# Redesigning a nanobody against an archaeal TusA family protein

The surface this nanobody covers is mostly helical, with basic side chains on one stretch, acidic ones on another and hydrophobic residues among them. It belongs to an archaeal sulfurtransferase of the TusA family.

Target sequence: MADEELDVKGLTCPGPLVETRKKLKRMEVGATLLIRGDHAPSKKEVPETLAELGHEVISVTEDAGAWEVVVKKKV

Starting nanobody: QVQLQESGGGLVQAGGSLRLSCAASGSISSIDIMGWYRQAPGKQRELVAHSTSRGNTRYADSVKGRFTISRDNAKNTVYLQMNSLKPEDTAVYYCNAFIDLTTGELELYWGQGTQVTVSS

Residues are numbered sequentially along each chain, without an antibody numbering scheme. Every structure here, and every verdict on whether a swap helps, hurts or leaves binding alone, comes from computation rather than measurement. Each variant is built on the current lead, which begins as the starting nanobody, and compared with it. All swaps are in the binder.

1. The His50→Ser variant is predicted to bind more weakly than the current lead. In CDR2, His50 rests against the target's Thr49 and hydrogen-bonds to its Glu52. Serine keeps neither contact, probably because it is too short to reach.

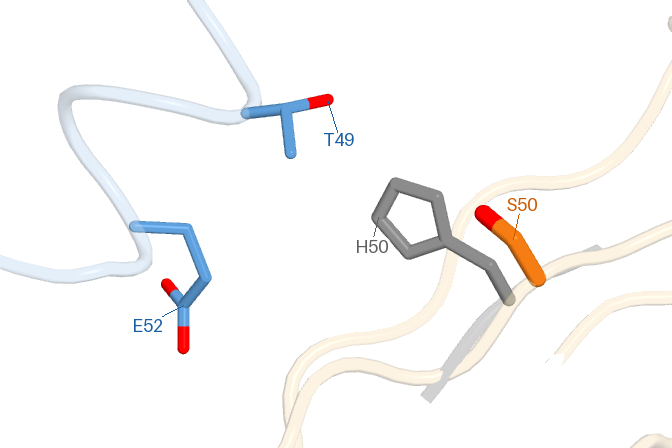
His50→Ser near target Thr49 and Glu52, with the old side chain in gray, the new one in orange and target residues in blue. Only one of the repeated predictions is pictured each time, with dashes for its possible hydrogen bonds; the discussion ignores those that don't recur across predictions.

2. Together, Asp32→Thr, Arg54→Gly and Leu108→Arg sharply decrease predicted affinity. In the lead, CDR1's Asp32 forms a salt bridge with target Arg21, Arg54 hydrogen-bonds to the backbone of target Glu52, and CDR3's Leu108 covers target Val18. The variant has no reliable docked position, and the blame cannot be divided among the swaps.

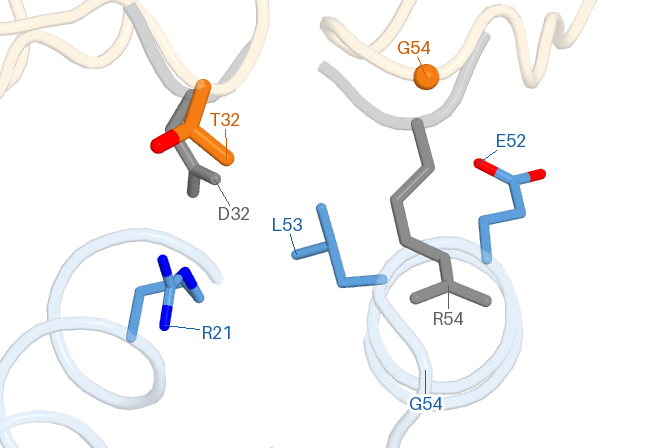
Arg54→Gly and Asp32→Thr, laid onto the earlier design's pose, with target Arg21, Glu52, Leu53 and Gly54.

3. The bottom line on Thr52→Leu, Leu106→Glu and Glu107→Gly is poorer predicted binding. Leu52 adds contact with target Glu52, while Glu106 gains a salt bridge to target Lys25 but leaves Arg21. Gly107 gives up the salt bridge to target Lys22, and His50 loses its hydrogen bond. The new charge pair apparently cannot cover these losses.

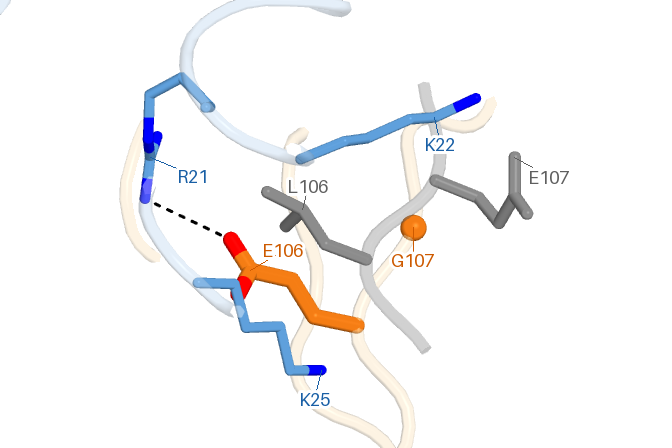
Leu106→Glu and Glu107→Gly beside target Arg21, Lys22 and Lys25.

4. With Phe98→Asn, Gly104→Asn and Leu106→Gly, all in CDR3, the variant is expected to bind more weakly than the lead. Phe98 normally lies against target Leu17, Val18 and Arg21, and Leu106 against Arg21 and Lys25, while Gly104 only grazes Lys25. The model cannot place this variant with confidence, plausibly because so much hydrophobic surface is gone.

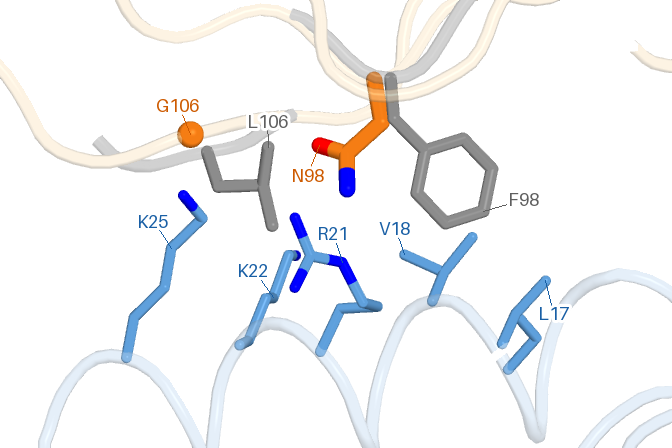
Phe98→Asn and Leu106→Gly with target Leu17, Val18, Arg21, Lys22 and Lys25.

5. Combining Asp32→Gly, Asp100→Ser and Leu106→Met greatly lowers computed affinity. The two aspartates pair with target Arg21 and Lys25 respectively, and no dependable pose emerges here. Removing both charges is a likely cause, though the methionine could contribute.

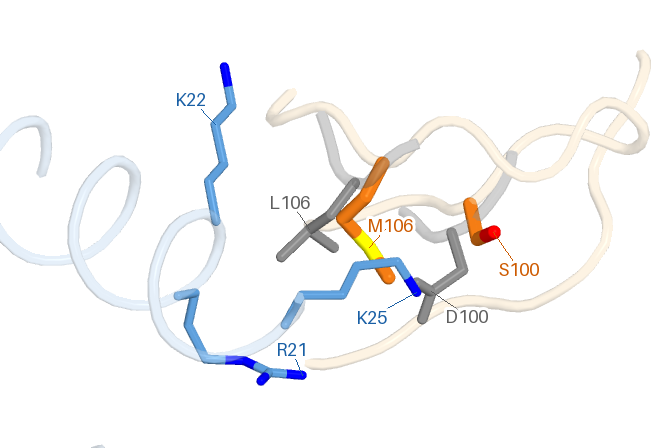
Leu106→Met and Asp100→Ser, laid onto the earlier design's pose, near target Arg21, Lys22 and Lys25.

6. For Asp32→Trp, the verdict is much poorer predicted binding. A bulky, neutral ring replaces the salt-bridge partner of target Arg21, and the docking becomes uncertain. This swap comes alone, so position 32 clearly matters, whether through charge or size.

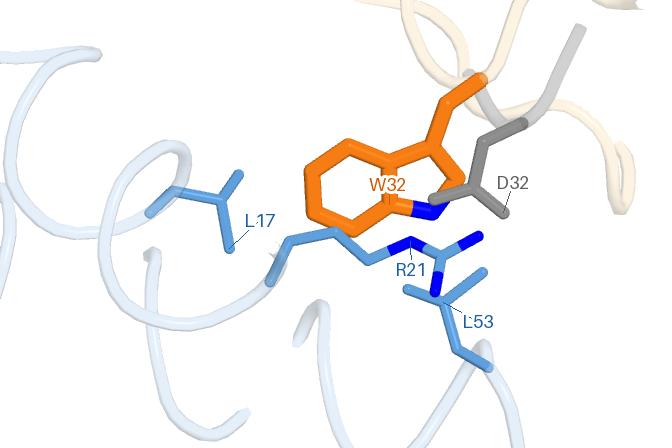
Asp32→Trp near target Leu17, Arg21 and Leu53.

7. The Leu101→Asp variant and the lead are predicted to bind about equally. Neither side chain makes lasting contact with the target, which probably explains why this CDR3 position tolerates such different chemistry. The lead keeps its leucine.

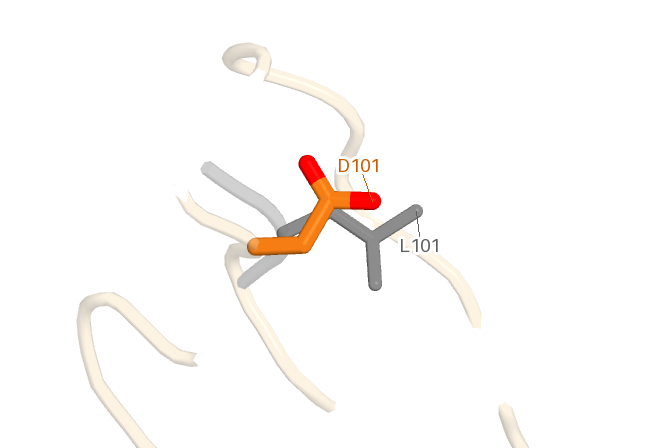
Leu101→Asp, with no target residue close enough to be drawn.

8. The Asn56→Asp swap leaves modelled affinity essentially unaltered. Both of these similarly shaped CDR2 residues lean on target Glu52. Putting an acid beside an acid might seem costly, but no clear penalty appears. Asn56 stays.

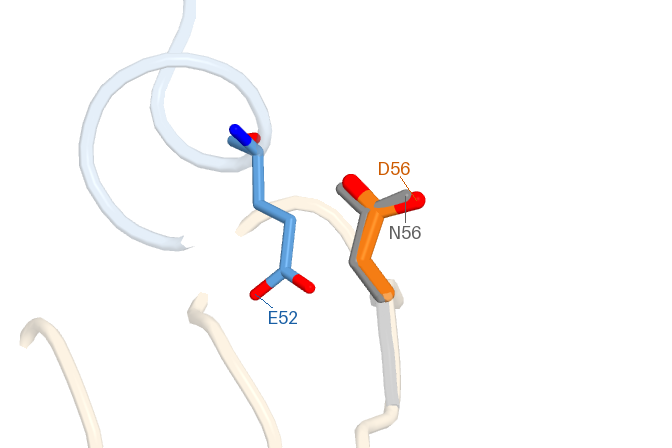
Asn56→Asp beside target Glu52.

9. Asp32→Glu, Thr57→Asp and Leu108→His together yield improved predicted binding. Glu32 keeps the salt bridge to target Arg21 and, being a carbon longer, also nestles against Arg21 and Leu53. Asp57 drops threonine's marginal contact with target Glu52, His108 still covers Val18, and the bridge from Glu107 to target Lys22 disappears. Glutamate's reach is an appealing explanation, but no variant isolates it. All three swaps enter the current lead.

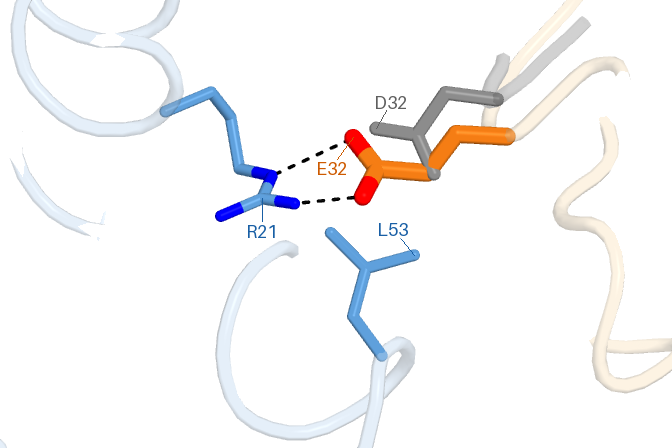
Asp32→Glu with target Arg21 and Leu53.

10. Carrying Ile33→Val, Asn56→Tyr and Leu106→Ser, the variant is predicted to bind more weakly than the new lead. Val33 touches target Arg21 as well as Leu53, Tyr56 stays on Glu52, and Ser106 keeps Lys25 but loses Arg21. The binder's Phe98 moves from Leu17 and Val18 toward Lys22 and Lys25, and Glu32 gains a bridge to Lys25. Uncovering those hydrophobic target residues may outweigh the gains.

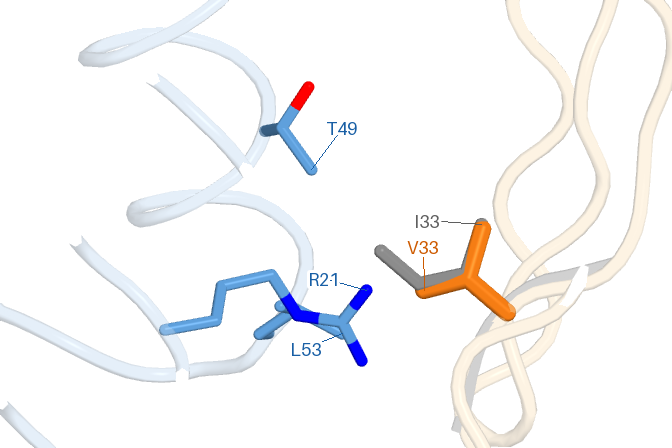
Ile33→Val near target Arg21, Thr49 and Leu53.

11. Arg58→Val, Phe98→Tyr and Gly104→Asp cause a large decrease in expected affinity. Val58 touches target Glu48 and Glu52 but cannot replace arginine's salt bridge to Glu48. Tyr98 loses contact with Arg21, Asp104 still only brushes Lys25, and His50 lets go of Thr49 and Glu52. New contacts, including a bridge from binder Asp61 to target Lys44, do not compensate, which suggests that CDR2's original hold on the acidic stretch matters.

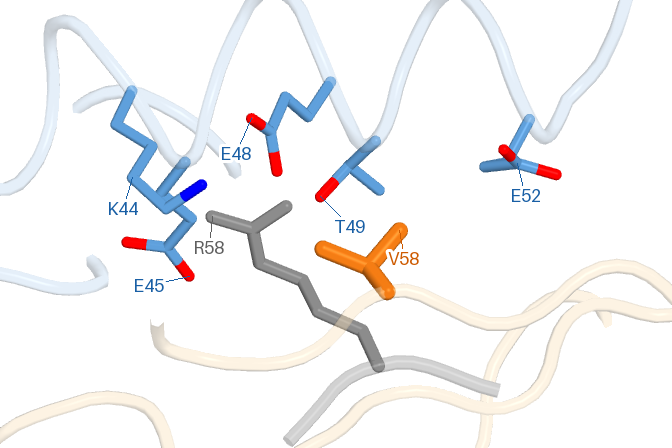
Arg58→Val among target Lys44, Glu45, Glu48, Thr49 and Glu52.

12. The bottom line on Glu32→Met is far poorer predicted binding. Methionine is about as long as glutamate but cannot form the salt bridge to target Arg21, and no trustworthy pose results. Alongside the tryptophan variant, this points to negative charge as the key requirement here.

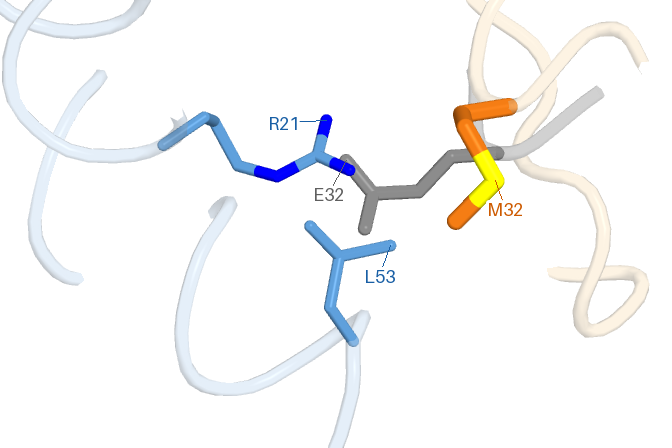
Glu32→Met near target Arg21 and Leu53.

13. Against the lead, the Arg54→Ile variant is computed to bind more weakly. Isoleucine sits against target Glu52 and Leu53 but loses the contact with Gly54 and the hydrogen bond to the Glu52 backbone. The binder's Asn56 picks up a bond to that backbone, yet the long, polar arginine still seems better suited to this end of the helix.

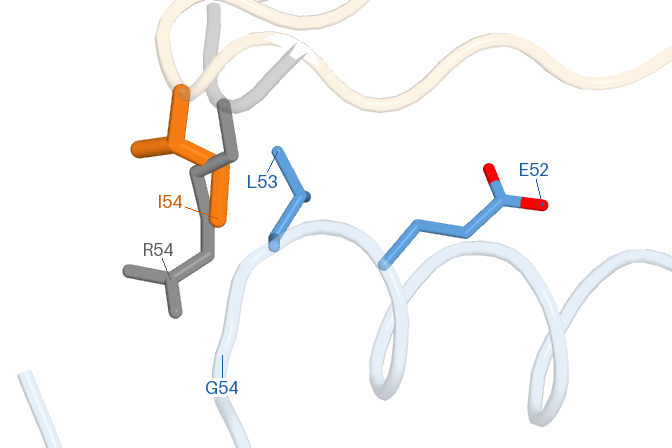
Arg54→Ile with target Glu52, Leu53 and Gly54.

14. As a set, Glu32→Val, Arg58→Lys and Leu106→Tyr steeply reduce predicted affinity. The model finds no convincing placement. Lysine preserves the charge that pairs with target Glu48, and tyrosine adds bulk where leucine meets Arg21 and Lys25. Neither can be judged separately, since losing the acid at position 32 could be enough to explain the result.

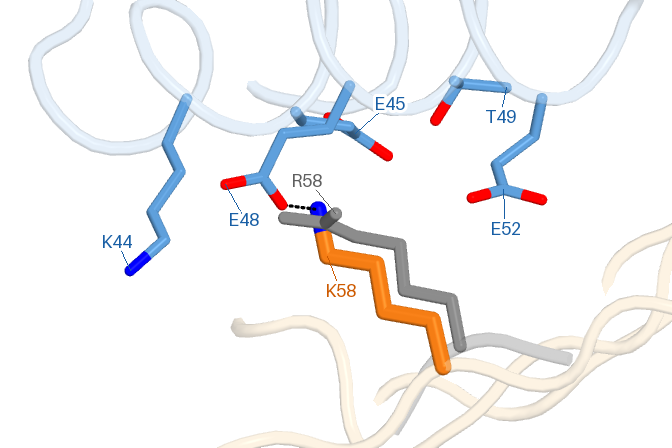
Arg58→Lys near target Lys44, Glu45, Glu48, Thr49 and Glu52.

15. For Phe98→Leu, the verdict is greatly improved predicted binding. Leucine keeps the contact with target Arg21 but no longer touches Leu17 or Val18. In CDR2, Thr52 now meets target Glu52, Arg58 reaches Glu45, and Arg54 shifts its backbone hydrogen bond from Glu52 to Leu53. The local contacts do not explain the gain, though a smaller hydrophobic side chain may let the whole nanobody settle better. This variant becomes the current lead.

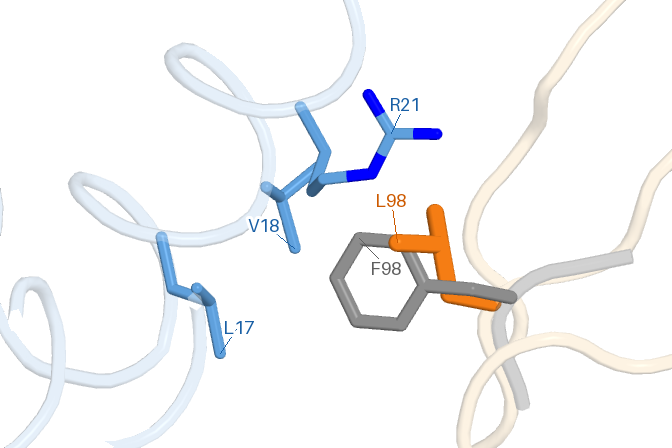
Phe98→Leu with target Leu17, Val18 and Arg21.

16. With Thr52→Asp, Arg54→Phe and Asp100→Glu, the variant is predicted to bind far more weakly than the lead. Its position on the target is unresolved. The swaps put an acid where threonine meets target Glu52 and Leu53, remove the arginine that bonds to the Leu53 backbone, and lengthen the partner of Lys25. Any of these could contribute.

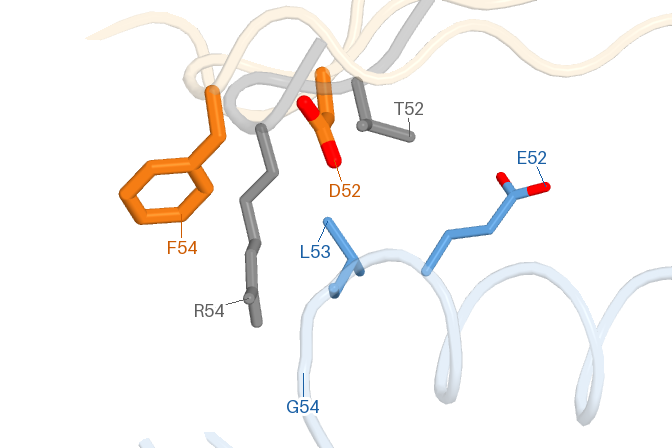
Thr52→Asp and Arg54→Phe near target Glu52, Leu53 and Gly54.

The best design overall is variant 15, carrying Asp32→Glu, Thr57→Asp, Phe98→Leu and Leu108→His. It is predicted to bind far better than the starting nanobody, with a confidently modelled interface in which Glu107 again pairs with target Lys22.

Final nanobody: QVQLQESGGGLVQAGGSLRLSCAASGSISSIEIMGWYRQAPGKQRELVAHSTSRGNDRYADSVKGRFTISRDNAKNTVYLQMNSLKPEDTAVYYCNALIDLTTGELEHYWGQGTQVTVSS

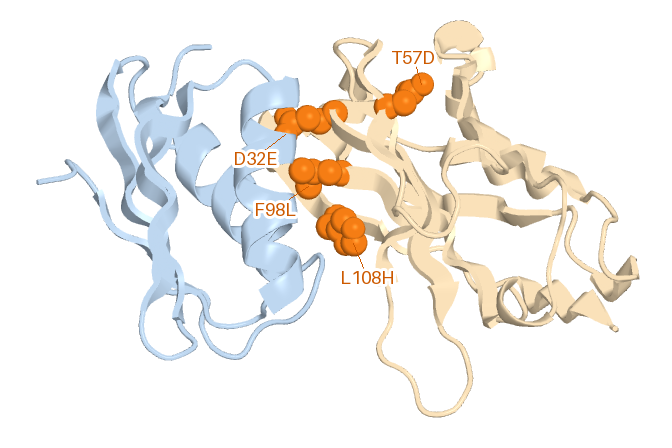
The final complex, with the target in pale blue, the binder in pale orange and side chains that differ from the start as orange spheres.

So what does this target want? On its basic stretch, the predictions favor an acid at binder position 32, facing Arg21, with Asp100 and Glu107 meeting Lys25 and Lys22. They prefer leucine to phenylalanine at 98, and no combination that replaces Leu106 comes out ahead. On the acidic stretch, they favor keeping His50 for its hydrogen bond to Glu52, Arg54 for the backbone near Leu53 and, less certainly, Arg58 for Glu48.

The binder's Ile33 and Thr52 cover target Leu53, and His108 covers Val18. Framework residues Tyr37 and Trp110 rest on target Pro14 but are never varied. Positions 56 and 101 accept aspartate with little predicted effect. The models argue against shortening His50 to serine, making position 54 hydrophobic and, above all, neutralizing position 32.